# Designing a nanobody against a KTSC domain-containing protein

The target is a KTSC domain-containing protein from Bacteroidota, possibly a single domain of it.

Target sequence: MNFKIDNRTYEIIRATDVDRDGIGIELWDRDNQKLILEIFRHDDKKKLMFSCDKGELPLEVVERFLREFEERVGRKFQEDNWED

Starting nanobody, numbered sequentially along the chain: QVQLQESGGGLVAAGGSLRLSCAASGNISSFNLLGWYRQAPGKERELVASIYGESLTFYADSVKGRFTISRDNAKNTVYLAMASLKPEDTAVYYCAATRKLVGASDVSKESAYQYWGQGTQVTVSS

The two are predicted to dock like this:
């Protein structure tokens, strides 16, 4: 999902990776092609982890990112290991 | 089943330009990763360029600044614009895509791609 705030374009991507058991959401600065924020739900460890790059963001961007996390990922941990 | 078909290859002089197209039989807006690979004779297949998500692009160092990957979701087509072509760009070029959920760390991994085209030959003459 792309959106523009103050002439800067952001992209939000629902994502996983092969090294972690879970699902997350990524915020990208599209203009600089830089990953800015991540929330990852570690389903194996039952933890929600937030990571960020340095700097400032418009609060509206952060608010939208958090809404997308709640809507597209959610806080409920998935029990993967015994379901396989 | 998604089918990918490349076109636009051919013979071109060094310093020239080509634009490759990759037509998809399915809706490309649903793909998480789209890419172009190439394989020169006697060499392993290598990533040339990829699109992650809707608009994030990544390039091999050897083509950076010369090649541009793009997508047109309305036409279900991925493009590779190639400029300042060199003889070492001579290869079969493959379009690739995946619908699997992937992440930032997967954008350069060949194993992330589910669907592959048949390839189109690009030959750059010196």
């Amino acid at each position: 999902m792309n959106f523009k705030i103050d002439n800067r374009t952001y992209e939000i991507i629902r994502a996983t990776d092969v090294d972690r058991d879970g699902i997350g959401i990524e915020l990208w600065d599209r203009d600089n092609q830089k990953l800015i924020l991540e929330i990852f739900r570690h389903d194996d460890k039952k933890k929600l982890m937030f990571s960020c790059d340095k700097g400032e963001l418009p609060l509206e961007v952060v608010e939208r990112f958090l809404r997308e996390f709640e809507e597209r990922v959610g806080r409920k941990f998935q029990e993967d290991n015994w379901e396989d | 089943q998604v089918q990918l078909q490349e076109s636009g290859g051919g013979l071109v002089a060094a310093g020239g330009s080509l634009r490759l197209s990759c037509a998809a039989s399915g809706n490309i807006s649903s793909f998480n990763l789209l890419g172009w690979y190439r394989q020169a004779p006697g060499k392993e297949r290598e990533l040339v360029a990829s699109i992650y998500g809707e608009s994030l692009t990544f390039y091999a160092d050897s083509v950076k600044g010369r090649f541009t990957i793009s997508r047109d979701n309305a036409k279900n087509t991925v493009y590779l614009a190639m400029a300042s072509l060199k003889p070492e760009d001579t290869a079969v070029y493959y379009c690739a895509a995946t619908r699997k959920l992937v992440g930032a760390s997967d954008v350069s991994k060949e194993s992330a791609y589910q669907y592959w085209g048949q390839g189109t030959q690009v030959t750059v003459s010196s």

Every structure and binding outcome here is a computer prediction rather than a measurement.

## Trial 1

What happens when the starting nanobody, our first template, changes glutamate 54 to lysine and leucine 101 to valine?

Prediction: The modelled interface deteriorates, and the template stays. In CDR2, Glu54 hydrogen-bonds to target Asn2 and Glu11, despite sharing the latter's charge. In CDR3, Leu101 lies against target Arg14, Ala15 and Thr16. The variant has no reliable placement, and neither mutation can be blamed individually.

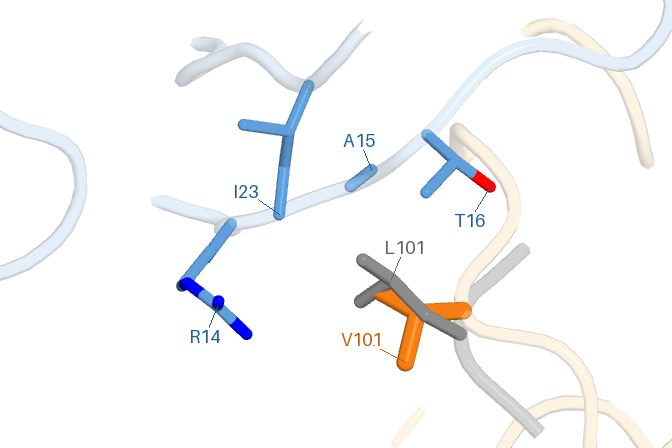
Leucine 101 to valine near target Arg14, Ala15 and Thr16, with the old side chain gray, the new one orange and target residues blue. Throughout, dashed lines are the polar contacts of just the one model drawn; the discussion ignores those that don't recur across predictions.

## Trial 2

What does serine 105 to arginine do in CDR3?

Prediction: The modelled interface improves, making this the template. Serine only grazes target Asp17, whereas arginine forms a salt bridge with it and rests against target Arg20. These gains probably outweigh having two positive charges close together.

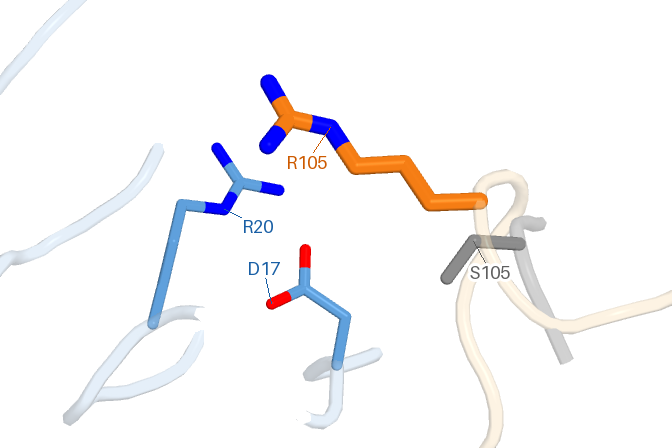
Serine 105 to arginine, with target Asp17 and Arg20.

## Trial 3

How does threonine 57 to lysine fare alongside valine 102 to isoleucine?

Prediction: The pair comes out far behind. In the template, Thr57 hydrogen-bonds to target Gln33 through side chain and backbone, while Val102 brushes target Ala15 and Thr16. Lysine lacks threonine's hydroxyl, which may matter, but the variant's position is too uncertain to tell.

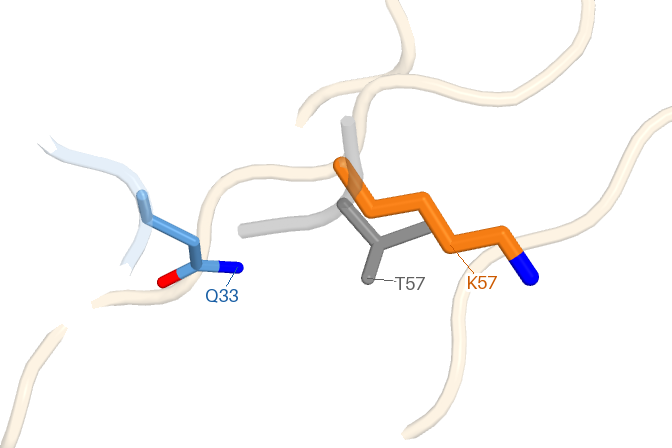
Threonine 57 to lysine, with target Gln33.

## Trial 4

What follows from tyrosine 52 to histidine together with leucine 101 to histidine?

Prediction: The modelled interface deteriorates sharply. Tyr52 sits against target Ile13 and Trp28 and hydrogen-bonds to Glu26. Leu101 covers target Arg14, Ala15 and Ile23. The more polar histidines may suit these surfaces poorly, though no dependable arrangement emerges to confirm it.

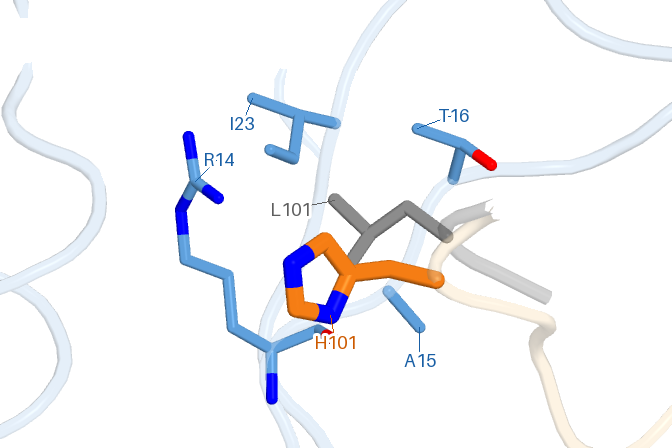
Leucine 101 to histidine, with target Arg14, Ala15, Thr16 and Ile23.

## Trial 5

What about serine 55 to asparagine in CDR2?

Prediction: This variant falls behind the template. Ser55 hydrogen-bonds to target Asn2, Glu11 and Arg30. Asparagine is also polar, but its longer amide may not reproduce that geometry, and the model cannot place the variant with confidence.

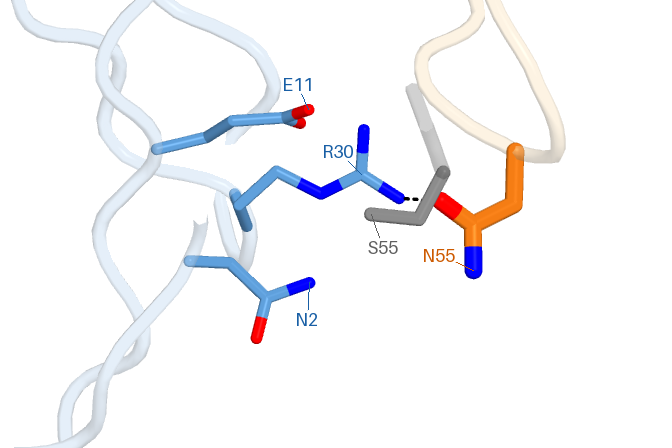
Serine 55 to asparagine, with target Asn2, Glu11 and Arg30.

## Trial 6

Where do tyrosine 52 to arginine and glycine 103 to threonine leave the design?

Prediction: It ends up far behind, without a well-defined binding position. Arginine removes the ring that meets target Ile13 and Trp28. Threonine adds a branched side chain where Gly103 makes a backbone hydrogen bond with the backbone of target Thr16. Either could be responsible.

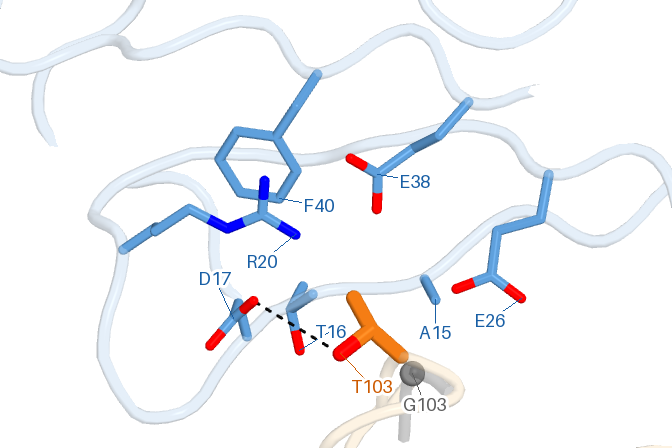
Glycine 103 to threonine, with target residues including Thr16, Arg20, Glu26 and Glu38.

## Trial 7

What does glycine 103 to glutamine do alone?

Prediction: The modelled interface deteriorates severely, and again the nanobody finds no trustworthy placement. Having no side chain may let glycine approach closely enough to pair with the backbone of target Thr16. That would also fit the threonine result.

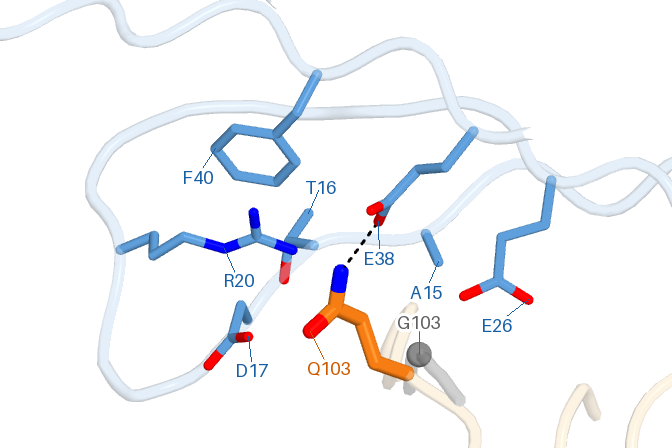
Glycine 103 to glutamine, with target residues including Thr16, Arg20, Glu26 and Glu38.

## Trial 8

How does the design respond to serine 55 to leucine plus leucine 56 to tyrosine?

Prediction: It comes out far ahead and becomes the template. Leu55 gives up serine's hydrogen bonds and lies against target Arg30 and Gln33. Tyr56 keeps the old leucine's contacts with target Glu11, Trp28, Arg30 and Gln33, reaches Ile13, and hydrogen-bonds to Glu11.

Elsewhere, the binder's Glu54 loses contact with target Met1 and Asn2, and its Arg105 now forms a salt bridge with target Glu38. Broader packing that preserves a hydrogen bond to Glu11 plausibly explains the gain, but the mutations share the credit.

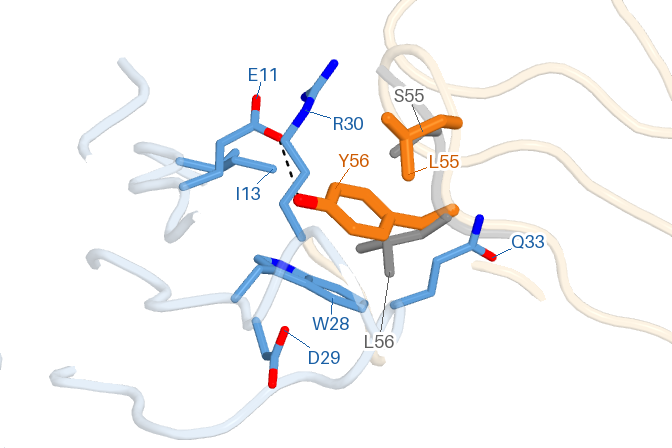
Serine 55 to leucine and leucine 56 to tyrosine near target Glu11, Trp28, Arg30 and Gln33, with the old binder laid onto the new pose.

## Trial 9

What comes of arginine 105 to proline with aspartate 106 to threonine?

Prediction: The modelled interface deteriorates greatly. Pro105 only skims the target, losing the salt bridge to Glu38 and the packing against Arg20. Thr106 still touches target Asp17 and Val18 but lacks aspartate's hydrogen bond to the Val18 backbone. These losses probably outweigh any relief from like-charge repulsion.

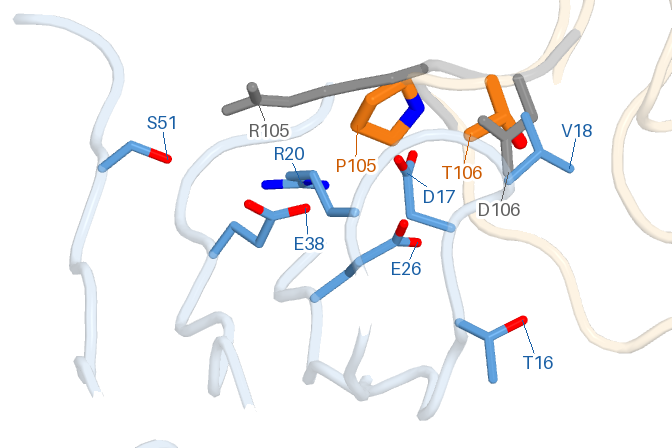
Arginine 105 to proline and aspartate 106 to threonine, with target Asp17, Val18, Arg20 and Glu38.

## Trial 10

How does valine 102 to isoleucine fare by itself?

Prediction: It comes out behind. Both side chains make only glancing contact with target Ala15, Thr16 and Val18, so the local contacts do not explain the result. The binder's Asp106 now also lies near target Asp19, which may add repulsion.

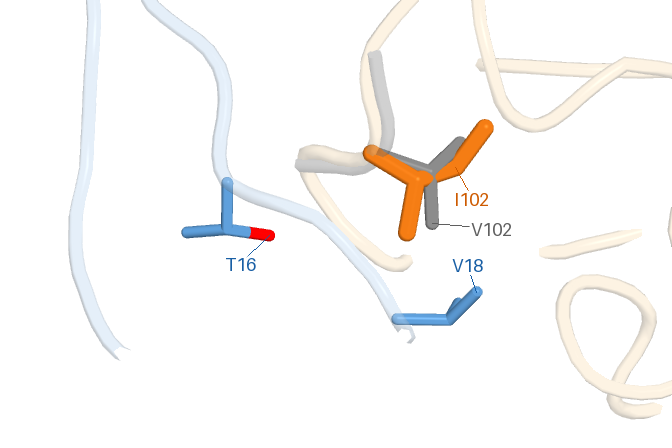
Valine 102 to isoleucine, with target Thr16 and Val18.

## Trial 11

What is the effect of aspartate 106 to asparagine?

Prediction: The modelled interface improves, and this variant takes over as the template. Aspartate puts a negative charge beside target Asp17, whereas neutral asparagine hydrogen-bonds to that residue. It also keeps the packing against target Asp17 and Val18 and the hydrogen bond to the Val18 backbone, which threonine lacks. The likely benefit is losing the charge while keeping the shape.

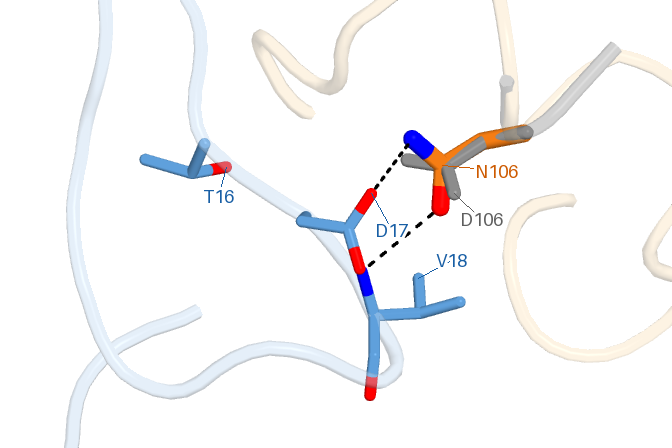
Aspartate 106 to asparagine, with target Thr16, Asp17 and Val18.

## Trial 12

What happens with tyrosine 56 to proline?

Prediction: The variant drops far behind, with no credible docking position. Tyr56 hydrogen-bonds to target Glu11 and lies against Trp28 and Gln33. Proline has neither the reach nor the hydroxyl, and its rigid backbone may distort CDR2.

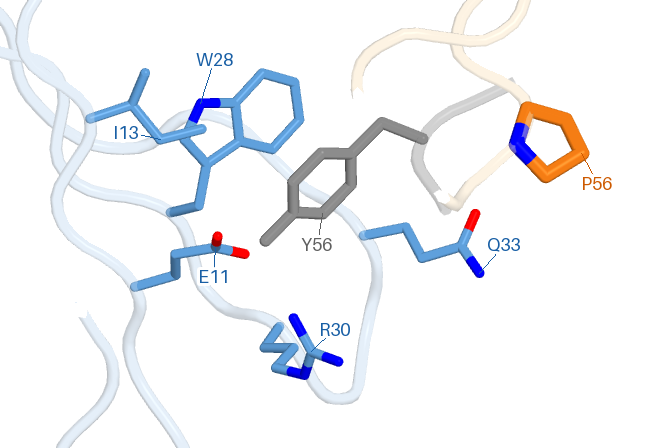
Tyrosine 56 to proline near target Glu11, Trp28 and Gln33, with the variant laid onto the earlier design's pose.

## Trial 13

What does tyrosine 52 to serine do?

Prediction: The modelled interface deteriorates steeply. Tyrosine rests against target Ile13, Glu26 and Trp28 and hydrogen-bonds to Glu26, while serine makes no lasting target contact. The binder's Leu55 and Val102 also lose packing, suggesting that Tyr52 helps seat both loops.

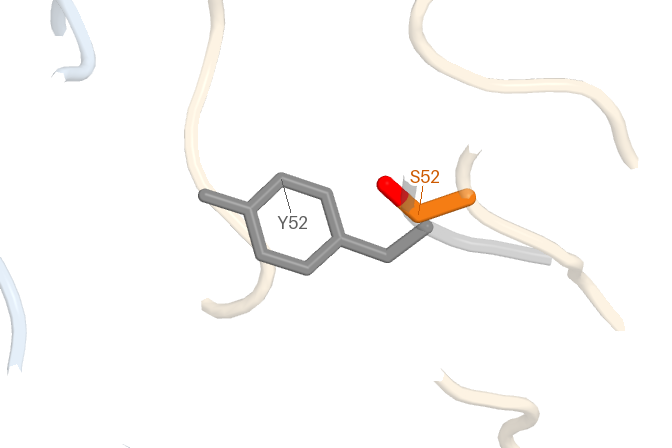
Tyrosine 52 to serine, with the old binder laid onto the new pose.

## Trial 14

What about leucine 55 to glycine?

Prediction: Glycine comes out behind. Its backbone hydrogen-bonds to target Gln33, but leucine's packing against Arg30 and Gln33 disappears. The leucine side chain therefore seems to contribute in its own right.

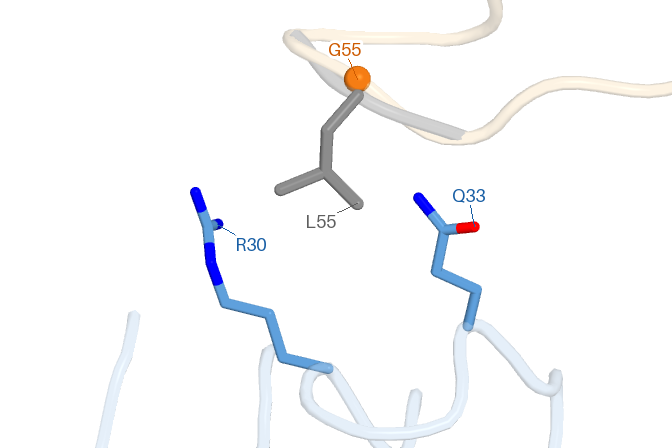
Leucine 55 to glycine, with target Arg30 and Gln33.

## Trial 15

How does tyrosine 52 to phenylalanine compare?

Prediction: The modelled interface deteriorates, though less than with serine. Phenylalanine still meets target Ile13 and Trp28 but loses the hydrogen bond and packing with Glu26. Together, these trials suggest that both the ring and its hydroxyl matter.

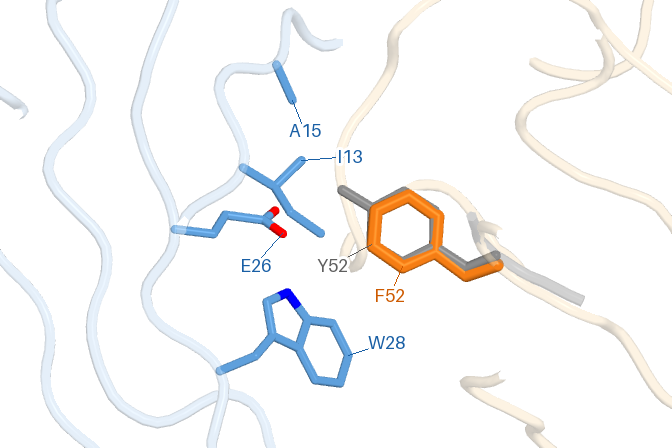
Tyrosine 52 to phenylalanine, with target Ile13, Ala15, Glu26 and Trp28.

## Trial 16

What does serine 111 to phenylalanine do in CDR3?

Prediction: The modelled interface is essentially unchanged, so the template stays. Either residue merely brushes target Val18, suggesting that this position is too peripheral for the ring to help.

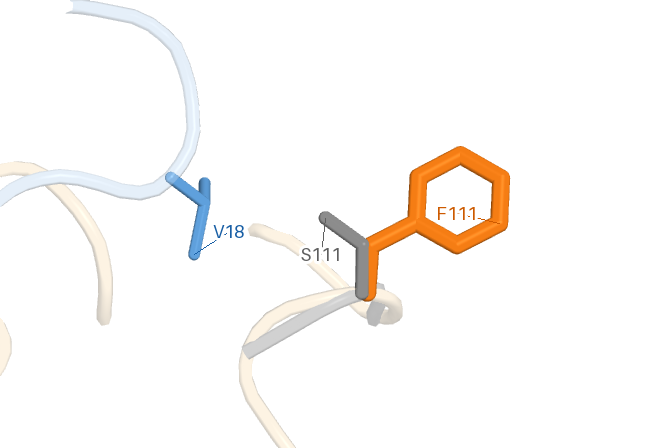
Serine 111 to phenylalanine, with target Val18.

## What the target wants from a binder

The best design comes from trial 11. It carries serine 55 to leucine, leucine 56 to tyrosine, serine 105 to arginine and aspartate 106 to asparagine. Its modelled interface is confident and comes out far ahead of the starting one.

Final sequence: QVQLQESGGGLVAAGGSLRLSCAASGNISSFNLLGWYRQAPGKERELVASIYGELYTFYADSVKGRFTISRDNAKNTVYLAMASLKPEDTAVYYCAATRKLVGARNVSKESAYQYWGQGTQVTVSS

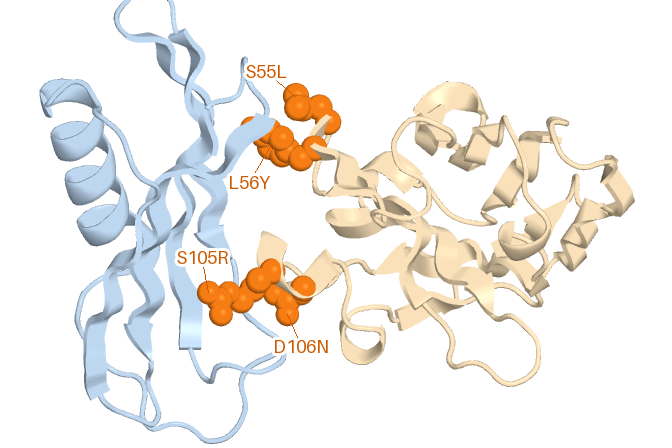
The final complex, with the target pale blue, the binder pale orange and side chains that differ from the start as orange spheres.

In CDR2, the predictions favor tyrosines at 52 and 56, with rings against target Trp28 and hydroxyls available to target Glu26 and Glu11, respectively. At 55 they favor leucine against target Arg30 and Gln33.

In CDR3, they favor keeping Leu101, Val102 and Gly103 along target Thr16, with 101 and 103 pairing backbone to backbone. Arginine is preferred at 105, although its salt bridges vary and the final model shows only its contact with target Arg20. At 106, a neutral amide suits target Asp17 and Val18. The binder's Ala104 meets target Glu26 and Trp28, and its Lys109 forms a salt bridge with target Asp19, but neither is tested by mutation.

The predictions argue against replacing Tyr52, placing proline at 56, using glycine or asparagine at 55, adding bulk at 102 or 103, and leaving a negative charge at 106 beside the target's acidic loop.